Interviewer: A phenylalanine sits in the middle of the binding site on our target, the flagellar transcriptional regulator FlhD from Burkholderiaceae. Facing it is a helical minibinder of 82 residues.

The target sequence is: MTGQGDIFDAIAEFNRAYLVLAQRMLRGDYEQGKRQLGISDDIAASIVALTPDQIDAIAASGELFCEFRIEHAPGRA

The starting binder is: SSDSKELKELAKDAKKVFKAAIKLLEKLAKKSDNSDIIKENKKEMKDALKKEEENDNDEDVIGFYIKSLKKLKKIVSFVIKI

Modelled complex:
Amino acid sequence: MTGQGDIFDAIAEFNRAYLVLAQRMLRGDYEQGKRQLGISDDIAASIVALTPDQIDAIAASGELFCEFRIEHAPGRA
Amino acid sequence: SSDSKELKELAKDAKKVFKAAIKLLEKLAKKSDNSDIIKENKKEMKDALKKEEENDNDEDVIGFYIKSLKKLKKIVSFVIKI
Repeated sequence: MTGQGDIFDAIAEFNRAYLVLAQRMLRGDYEQGKRQLGISDDIAASIVALTPDQIDAIAASGELFCEFRIEHAPGRA
Repeated sequence: SSDSKELKELAKDAKKVFKAAIKLLEKLAKKSDNSDIIKENKKEMKDALKKEEENDNDEDVIGFYIKSLKKLKKIVSFVIKI
């Protein structure tokens, strides 16, 4: 009965933890946070502006909310 | 300076995200026909977690955990879409 709920709960826990981390990184050093997270300016600005209630709503959406870019290492285009 | 304290807080948050990702993979492995791929990735992440818990360079640890989440995104997207 609760099998799908367990996965949604795990997604929500991941999304919440990710958004909290991302928001802290961007608020601490916006440009470095964007580079480390590999996200666009639009997404970064949106994450910075999230309220706790908005984070909870996104976390509970059932969609995996994470954006990553592969370009962490120098020398790749 | 308080930069070292902030880095420690960020490393704790990155570790929390990484642990949540391992938990997600564990639950997906129980529900998916692709469980071998998921279990292999979960094992890799658990081994990496143990190794990085002894790393005292917080900036390296943050970078490692975030980079490793890229593989998670690919695996989860593959499993959920199928």

How do they meet?

Designer: Every structure and binding effect here is computed, so however plausible, none is a measurement. That phenylalanine is the target's F14. The binder's first helix runs along the target helix that carries it, and the third helix closes in alongside.

Interviewer: With L to M at position 24, L to R at position 69 and L to M at position 72, would the binder hold on more firmly?

Designer: No, less firmly, by prediction, so the start remains the working design. Both methionines keep the leucines' contacts, and M24 also reaches target F14. R69, in the third helix, leaves F14 for target Y18 and C66 and a hydrogen bond to the L37 backbone. Putting a charge beside the aromatic ring may be the cost, but the three substitutions aren't separated.

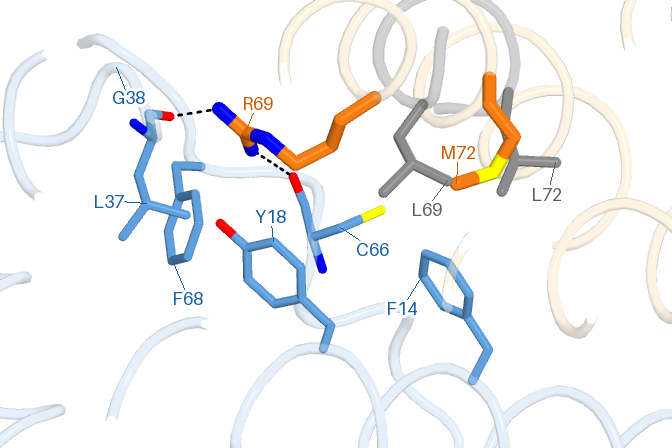
L to R at position 69 and L to M at position 72 near target F14, Y18, L37 and C66, with old side chains gray, new ones orange and target residues blue. Here and below, any dashes link polar atoms that lie close in one sampled model; the text follows the consensus of the predictions, so the two can differ.

Interviewer: What's K to R at position 70 likely to do to binding?

Designer: Likely nothing, as modelled, so it isn't kept. This third-helix lysine has no steady partner, whereas arginine hydrogen-bonds to the backbone of target Q36 and rests against target I70. Elsewhere, binder E9 loses its salt bridge to target R24 and binder A20 parts from target E13, perhaps offsetting the gain.

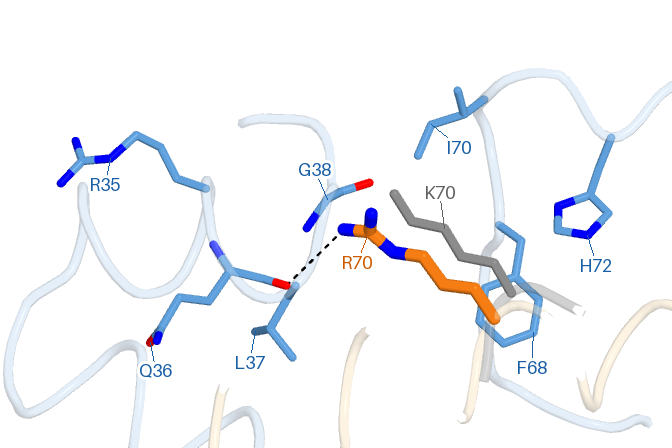
K to R at position 70, with target Q36, L37 and I70.

Interviewer: If we make L to I at position 10, does the binder lose grip?

Designer: No, its predicted grip tightens, and I10 joins the working design. Either side chain lies against target R24 and M25 from early in the first helix. Isoleucine branches nearer the backbone and may fit more snugly, but the contacts don't explain the gain, and binder E9 even loses its salt bridge.

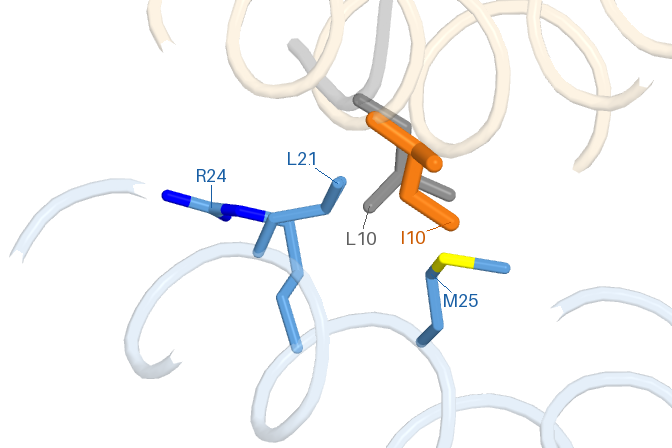
L to I at position 10, with target L21, R24 and M25.

Interviewer: Tighter or looser binding after L to Y at position 28?

Designer: Neither, really, in the prediction. Toward the far end of the first helix, leucine only grazes target I7, while the larger tyrosine settles against it. The fuller contact brings no evident benefit, so leucine stays.

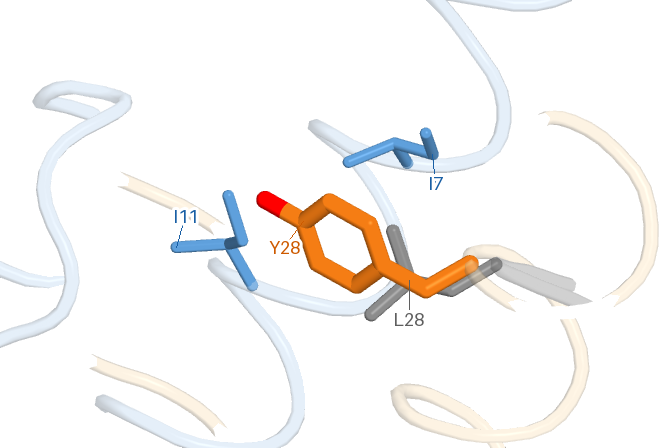
L to Y at position 28, with target I7 and I11.

Interviewer: Would V to Y at position 17 give a firmer hold?

Designer: No, the computed hold is far weaker, so valine stays. From the middle of the first helix, it touches target F14, A17, Y18 and L21. Tyrosine meets the same residues, but the binder shifts: its A20 leaves target F14, its L24 reaches that ring, and its K31 leaves target I7. Tyrosine seems too bulky for the space.

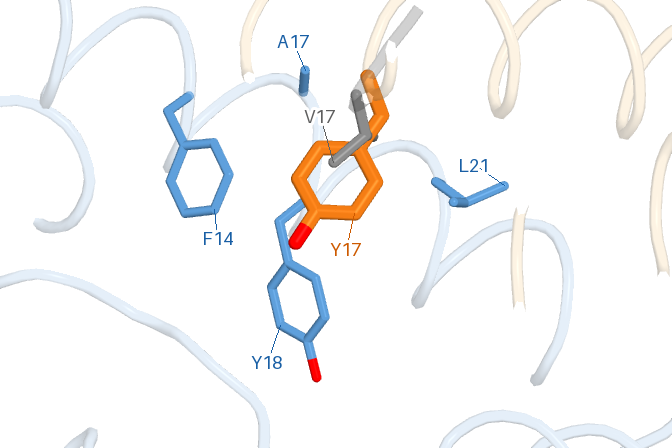
V to Y at position 17, with target F14, A17, Y18 and L21.

Interviewer: What's E to Q at position 59 likely to do?

Designer: Likely nothing, the prediction says. This third-helix glutamate just brushes target Q32, and glutamine has no lasting contact. The charge appears unimportant here, and E59 remains.

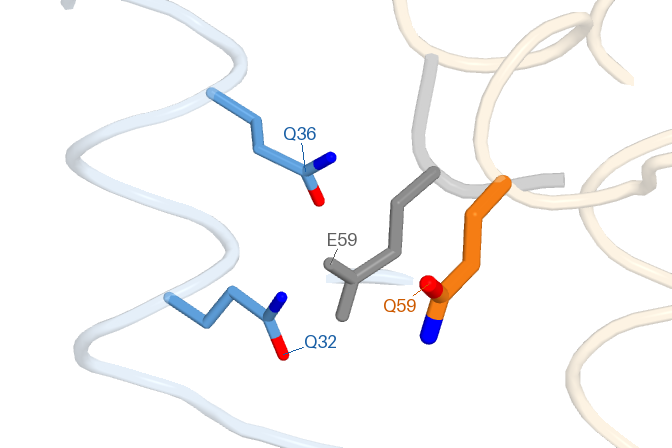
E to Q at position 59, with target Q32 and Q36.

Interviewer: Would a variant with K to V at both positions 70 and 73 lose grip?

Designer: No, its modelled grip stays about the same, and neither is adopted. Position 70 trades target F68 for target I70. Position 73, a turn along the third helix, gives up a hydrogen bond to the backbone of target C66 but touches both C66 and F68. Nonpolar contact may make up for the lost bond.

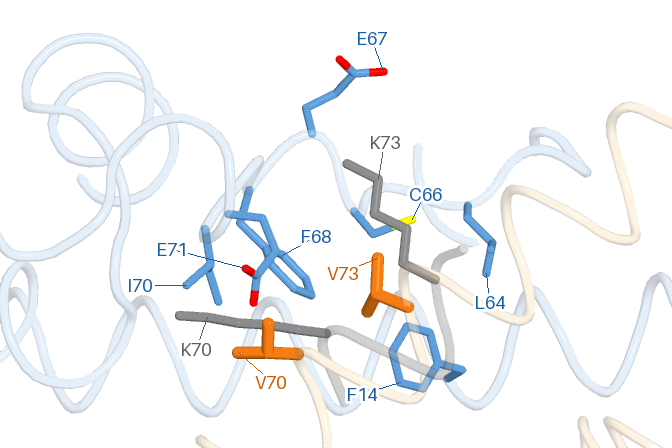
K to V at positions 70 and 73, with target C66, F68 and I70.

Interviewer: Tighter or looser after E to I at position 9, K to V at position 27 and I to V at position 66?

Designer: Neither, as computed, so none carries forward. I9 still meets target R24, and V66 still meets target M25 and L37. V27 loses the lysine's salt bridge to target D6 and swaps target A10 for I7. These positions seem tolerant, although opposing effects could be cancelling.

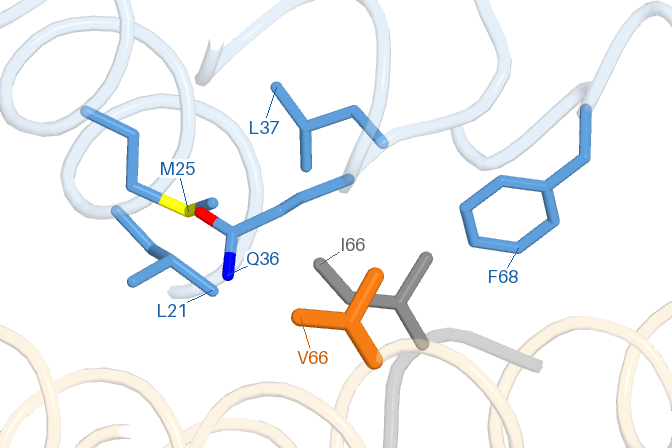
I to V at position 66, with target M25 and L37.

Interviewer: With V to A at position 17, would the binder hold on more firmly?

Designer: Yes, more firmly, by prediction, and alanine enters the working design. It touches only the target's A17, but binder L69 now reaches target Y18, and binder K70 hydrogen-bonds to the backbone of target L37. I infer that a small side chain lets the third helix seat better, which also fits tyrosine's poor showing. A residue can lose contacts of its own while the interface benefits.

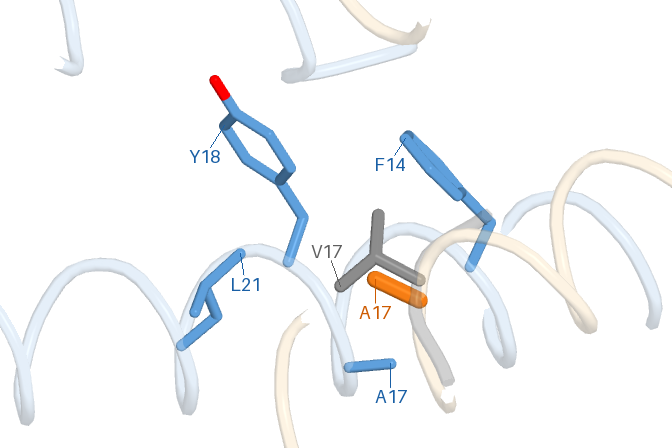
V to A at position 17, with target F14, A17, Y18 and L21.

Interviewer: What should we expect from K to M at position 73?

Designer: Likely no change in predicted binding, so it isn't kept. Lysine skims target L64, C66, E67 and R69, while methionine lies against the nonpolar F14, L64 and F68. However, binder L69 loses target Y18 and binder L72 loses target F14, so the neighbours may be competing for room.

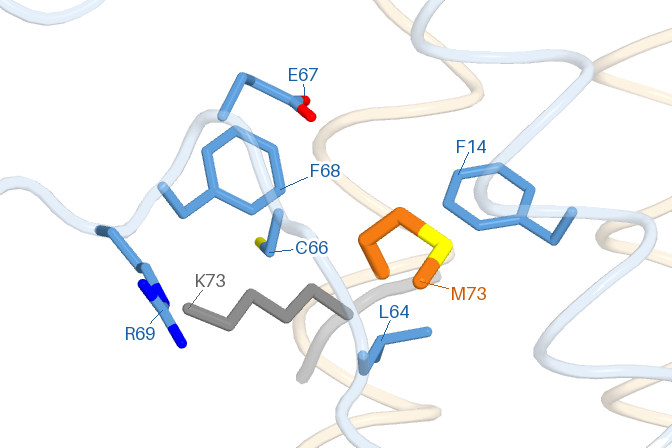
K to M at position 73, with target F14, L64 and F68.

Interviewer: If we make D to N at position 13, A to N at position 20 and L to Q at position 24, does the binder lose grip?

Designer: Yes, its expected grip loosens sharply, and all are rejected. No reliable bound arrangement emerges, so I can only describe what is at risk. Binder D13 forms a salt bridge with target R24, A20 sits against target E13 and F14, and L24 covers target A10 and I11. Removing the charge and making that face more polar plausibly spoils the fit, but no single substitution can be blamed.

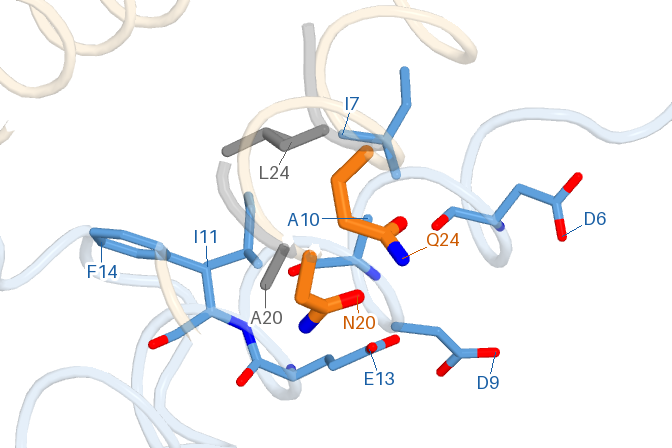
L to Q at position 24 and A to N at position 20, laid onto the earlier design's pose, with target A10, I11, E13 and F14.

Interviewer: Tighter or looser after L to I at position 69?

Designer: Neither, really, as modelled, and leucine stays. Both isomers offer a nonpolar surface to target F14 and Y18, though with isoleucine there, binder L72 slips off F14.

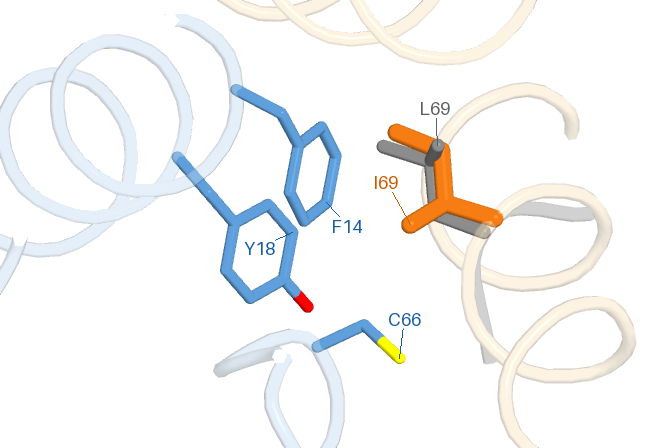
L to I at position 69, with target F14, Y18 and C66.

Interviewer: Would L to E at position 28, K to R at position 31 and K to N at position 81 give a firmer hold?

Designer: No, a much weaker one is predicted, and the set is dropped. The variant can't be placed on the target with confidence. In the working design, L28 and K31 lean on target I7, while K81, in a loop, has no steady partner. A carboxylate facing that isoleucine is my suspect, though this round doesn't isolate it.

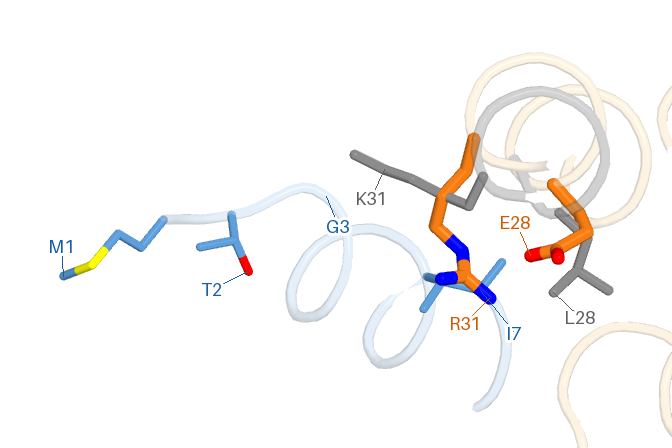
K to R at position 31 and L to E at position 28, with target G3 and I7.

Interviewer: What are L to I at position 69 and L to M at position 72 likely to do together?

Designer: Likely enhance binding, according to the prediction, and both join the working design. I69 meets target F14 and Y18, and M72 meets F14, although binder K27 loses its salt bridge to target D6. Since I69 alone is neutral, methionine makes the difference in this pairing. Its flexible chain may keep hold of F14 where leucine slips away.

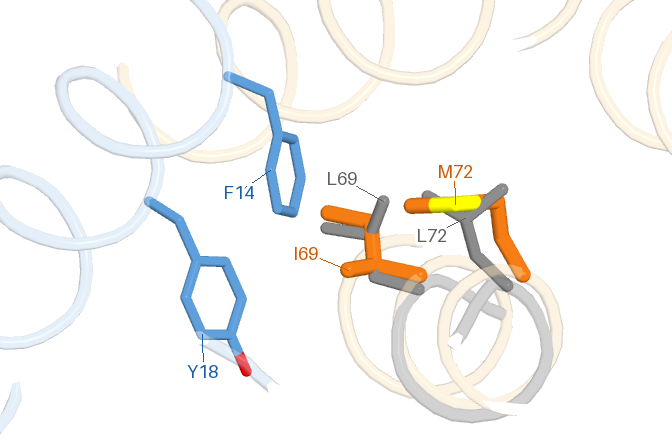
L to I at position 69 and L to M at position 72, with target F14 and Y18.

Interviewer: Would a variant with I to L at position 80 lose grip?

Designer: No, its computed grip is about the same, and I80 stays. The position lies at the end of the third helix, where neither side chain steadily engages the target.

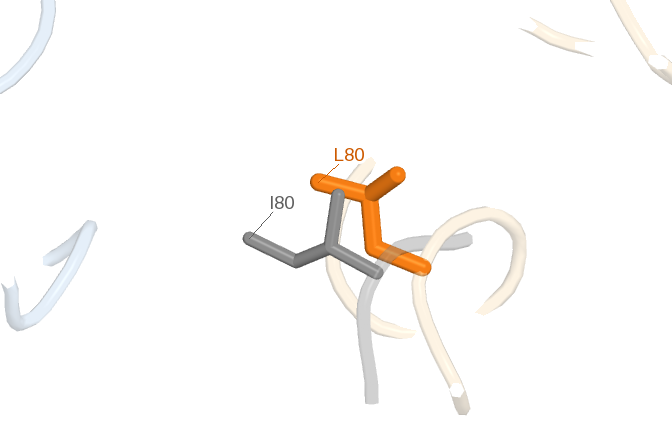
I to L at position 80, with no target residue close enough to draw.

Interviewer: Tighter or looser after E to D at position 6 and I to T at position 69?

Designer: Looser, by prediction, so neither is kept. Binder E6 only grazes target R24, and the shorter aspartate loses that touch. T69 keeps target Y18 but loses F14, while binder K27 regains its salt bridge. Threonine may be too small and polar to cover F14. That echoes R69, though both come with other substitutions.

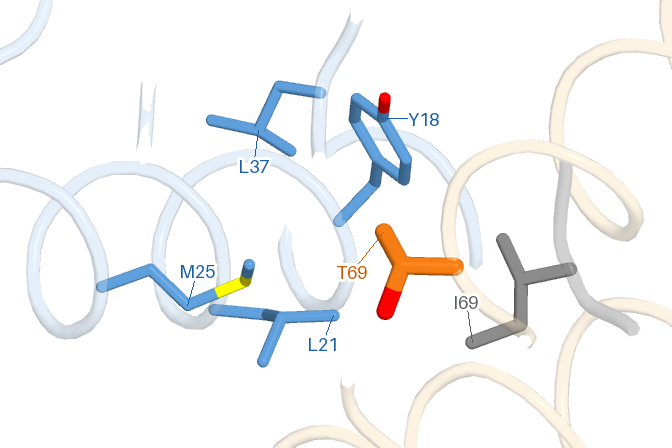
I to T at position 69, with the old binder laid onto the new pose, near target Y18, L21, M25 and L37.

Interviewer: With S to V at position 2, K to R at position 70 and K to M at position 73, would the binder hold on more firmly?

Designer: Yes, more firmly, as modelled, and all three carry forward. V2, in a loop, finds target G28, where serine has no stable contact. R70 keeps the lysine's hydrogen bonds to the backbone of target Q36 and L37 and adds a salt bridge to target E67. Position 73 moves from target C66 to the F14 and Y18 rings, which suit methionine. R70 and M73 are each neutral in earlier rounds, so the gain could come from V2, the combination or the changed surroundings.

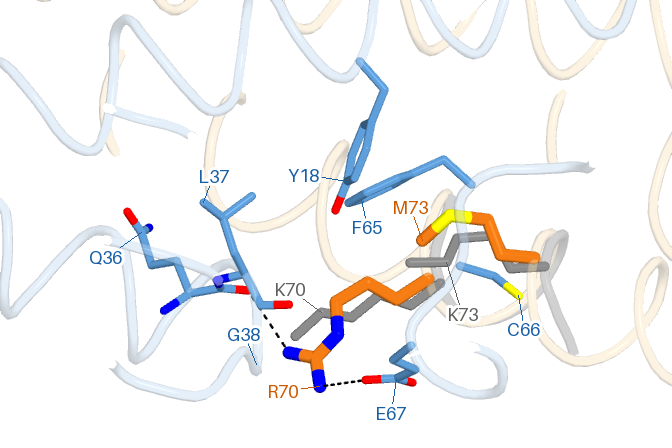
K to R at position 70 and K to M at position 73, with target Y18, Q36, L37 and E67.

Interviewer: Which design comes out best overall?

Designer: That one, with a confidently modelled interface and far better predicted binding than the start. It carries V2, I10, A17, I69, R70, M72 and M73.

Its sequence is: SVDSKELKEIAKDAKKAFKAAIKLLEKLAKKSDNSDIIKENKKEMKDALKKEEENDNDEDVIGFYIKSIRKMMKIVSFVIKI

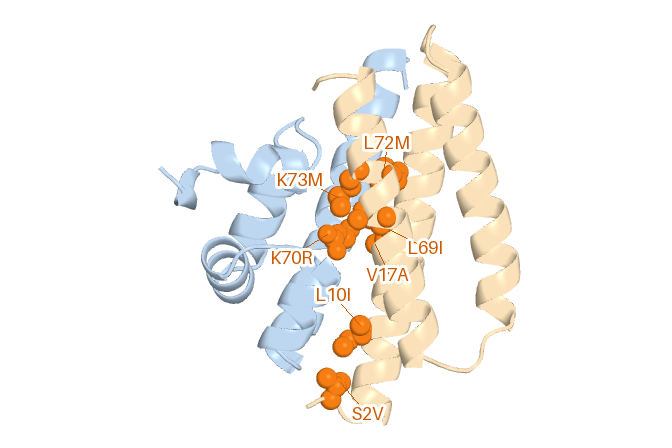
The whole final complex, with the target pale blue, the binder pale orange and side chains that differ from the start as orange spheres.

Interviewer: So what does this target want from a binder?

Designer: The predictions favor nonpolar cover around target F14 and Y18, supplied by binder I69, M72 and M73, with a small alanine at binder position 17. They favor isoleucine at position 10, against target R24 and M25. The best design also keeps A20 beside target F14, and leucines at 24 and 28 over target A10, I11 and I7. Charges pair up around this core: binder D13 with target R24, K23 with target E13, and R70 with target E67.

They argue against bulk at position 17 and, less certainly because those substitutions come in groups, against polar side chains at 20, 24, 28 and 69 or losing the charge at 13. Extra contacts alone often bring no predicted gain, so judge each side chain by how it lets its neighbours fit, especially around target F14.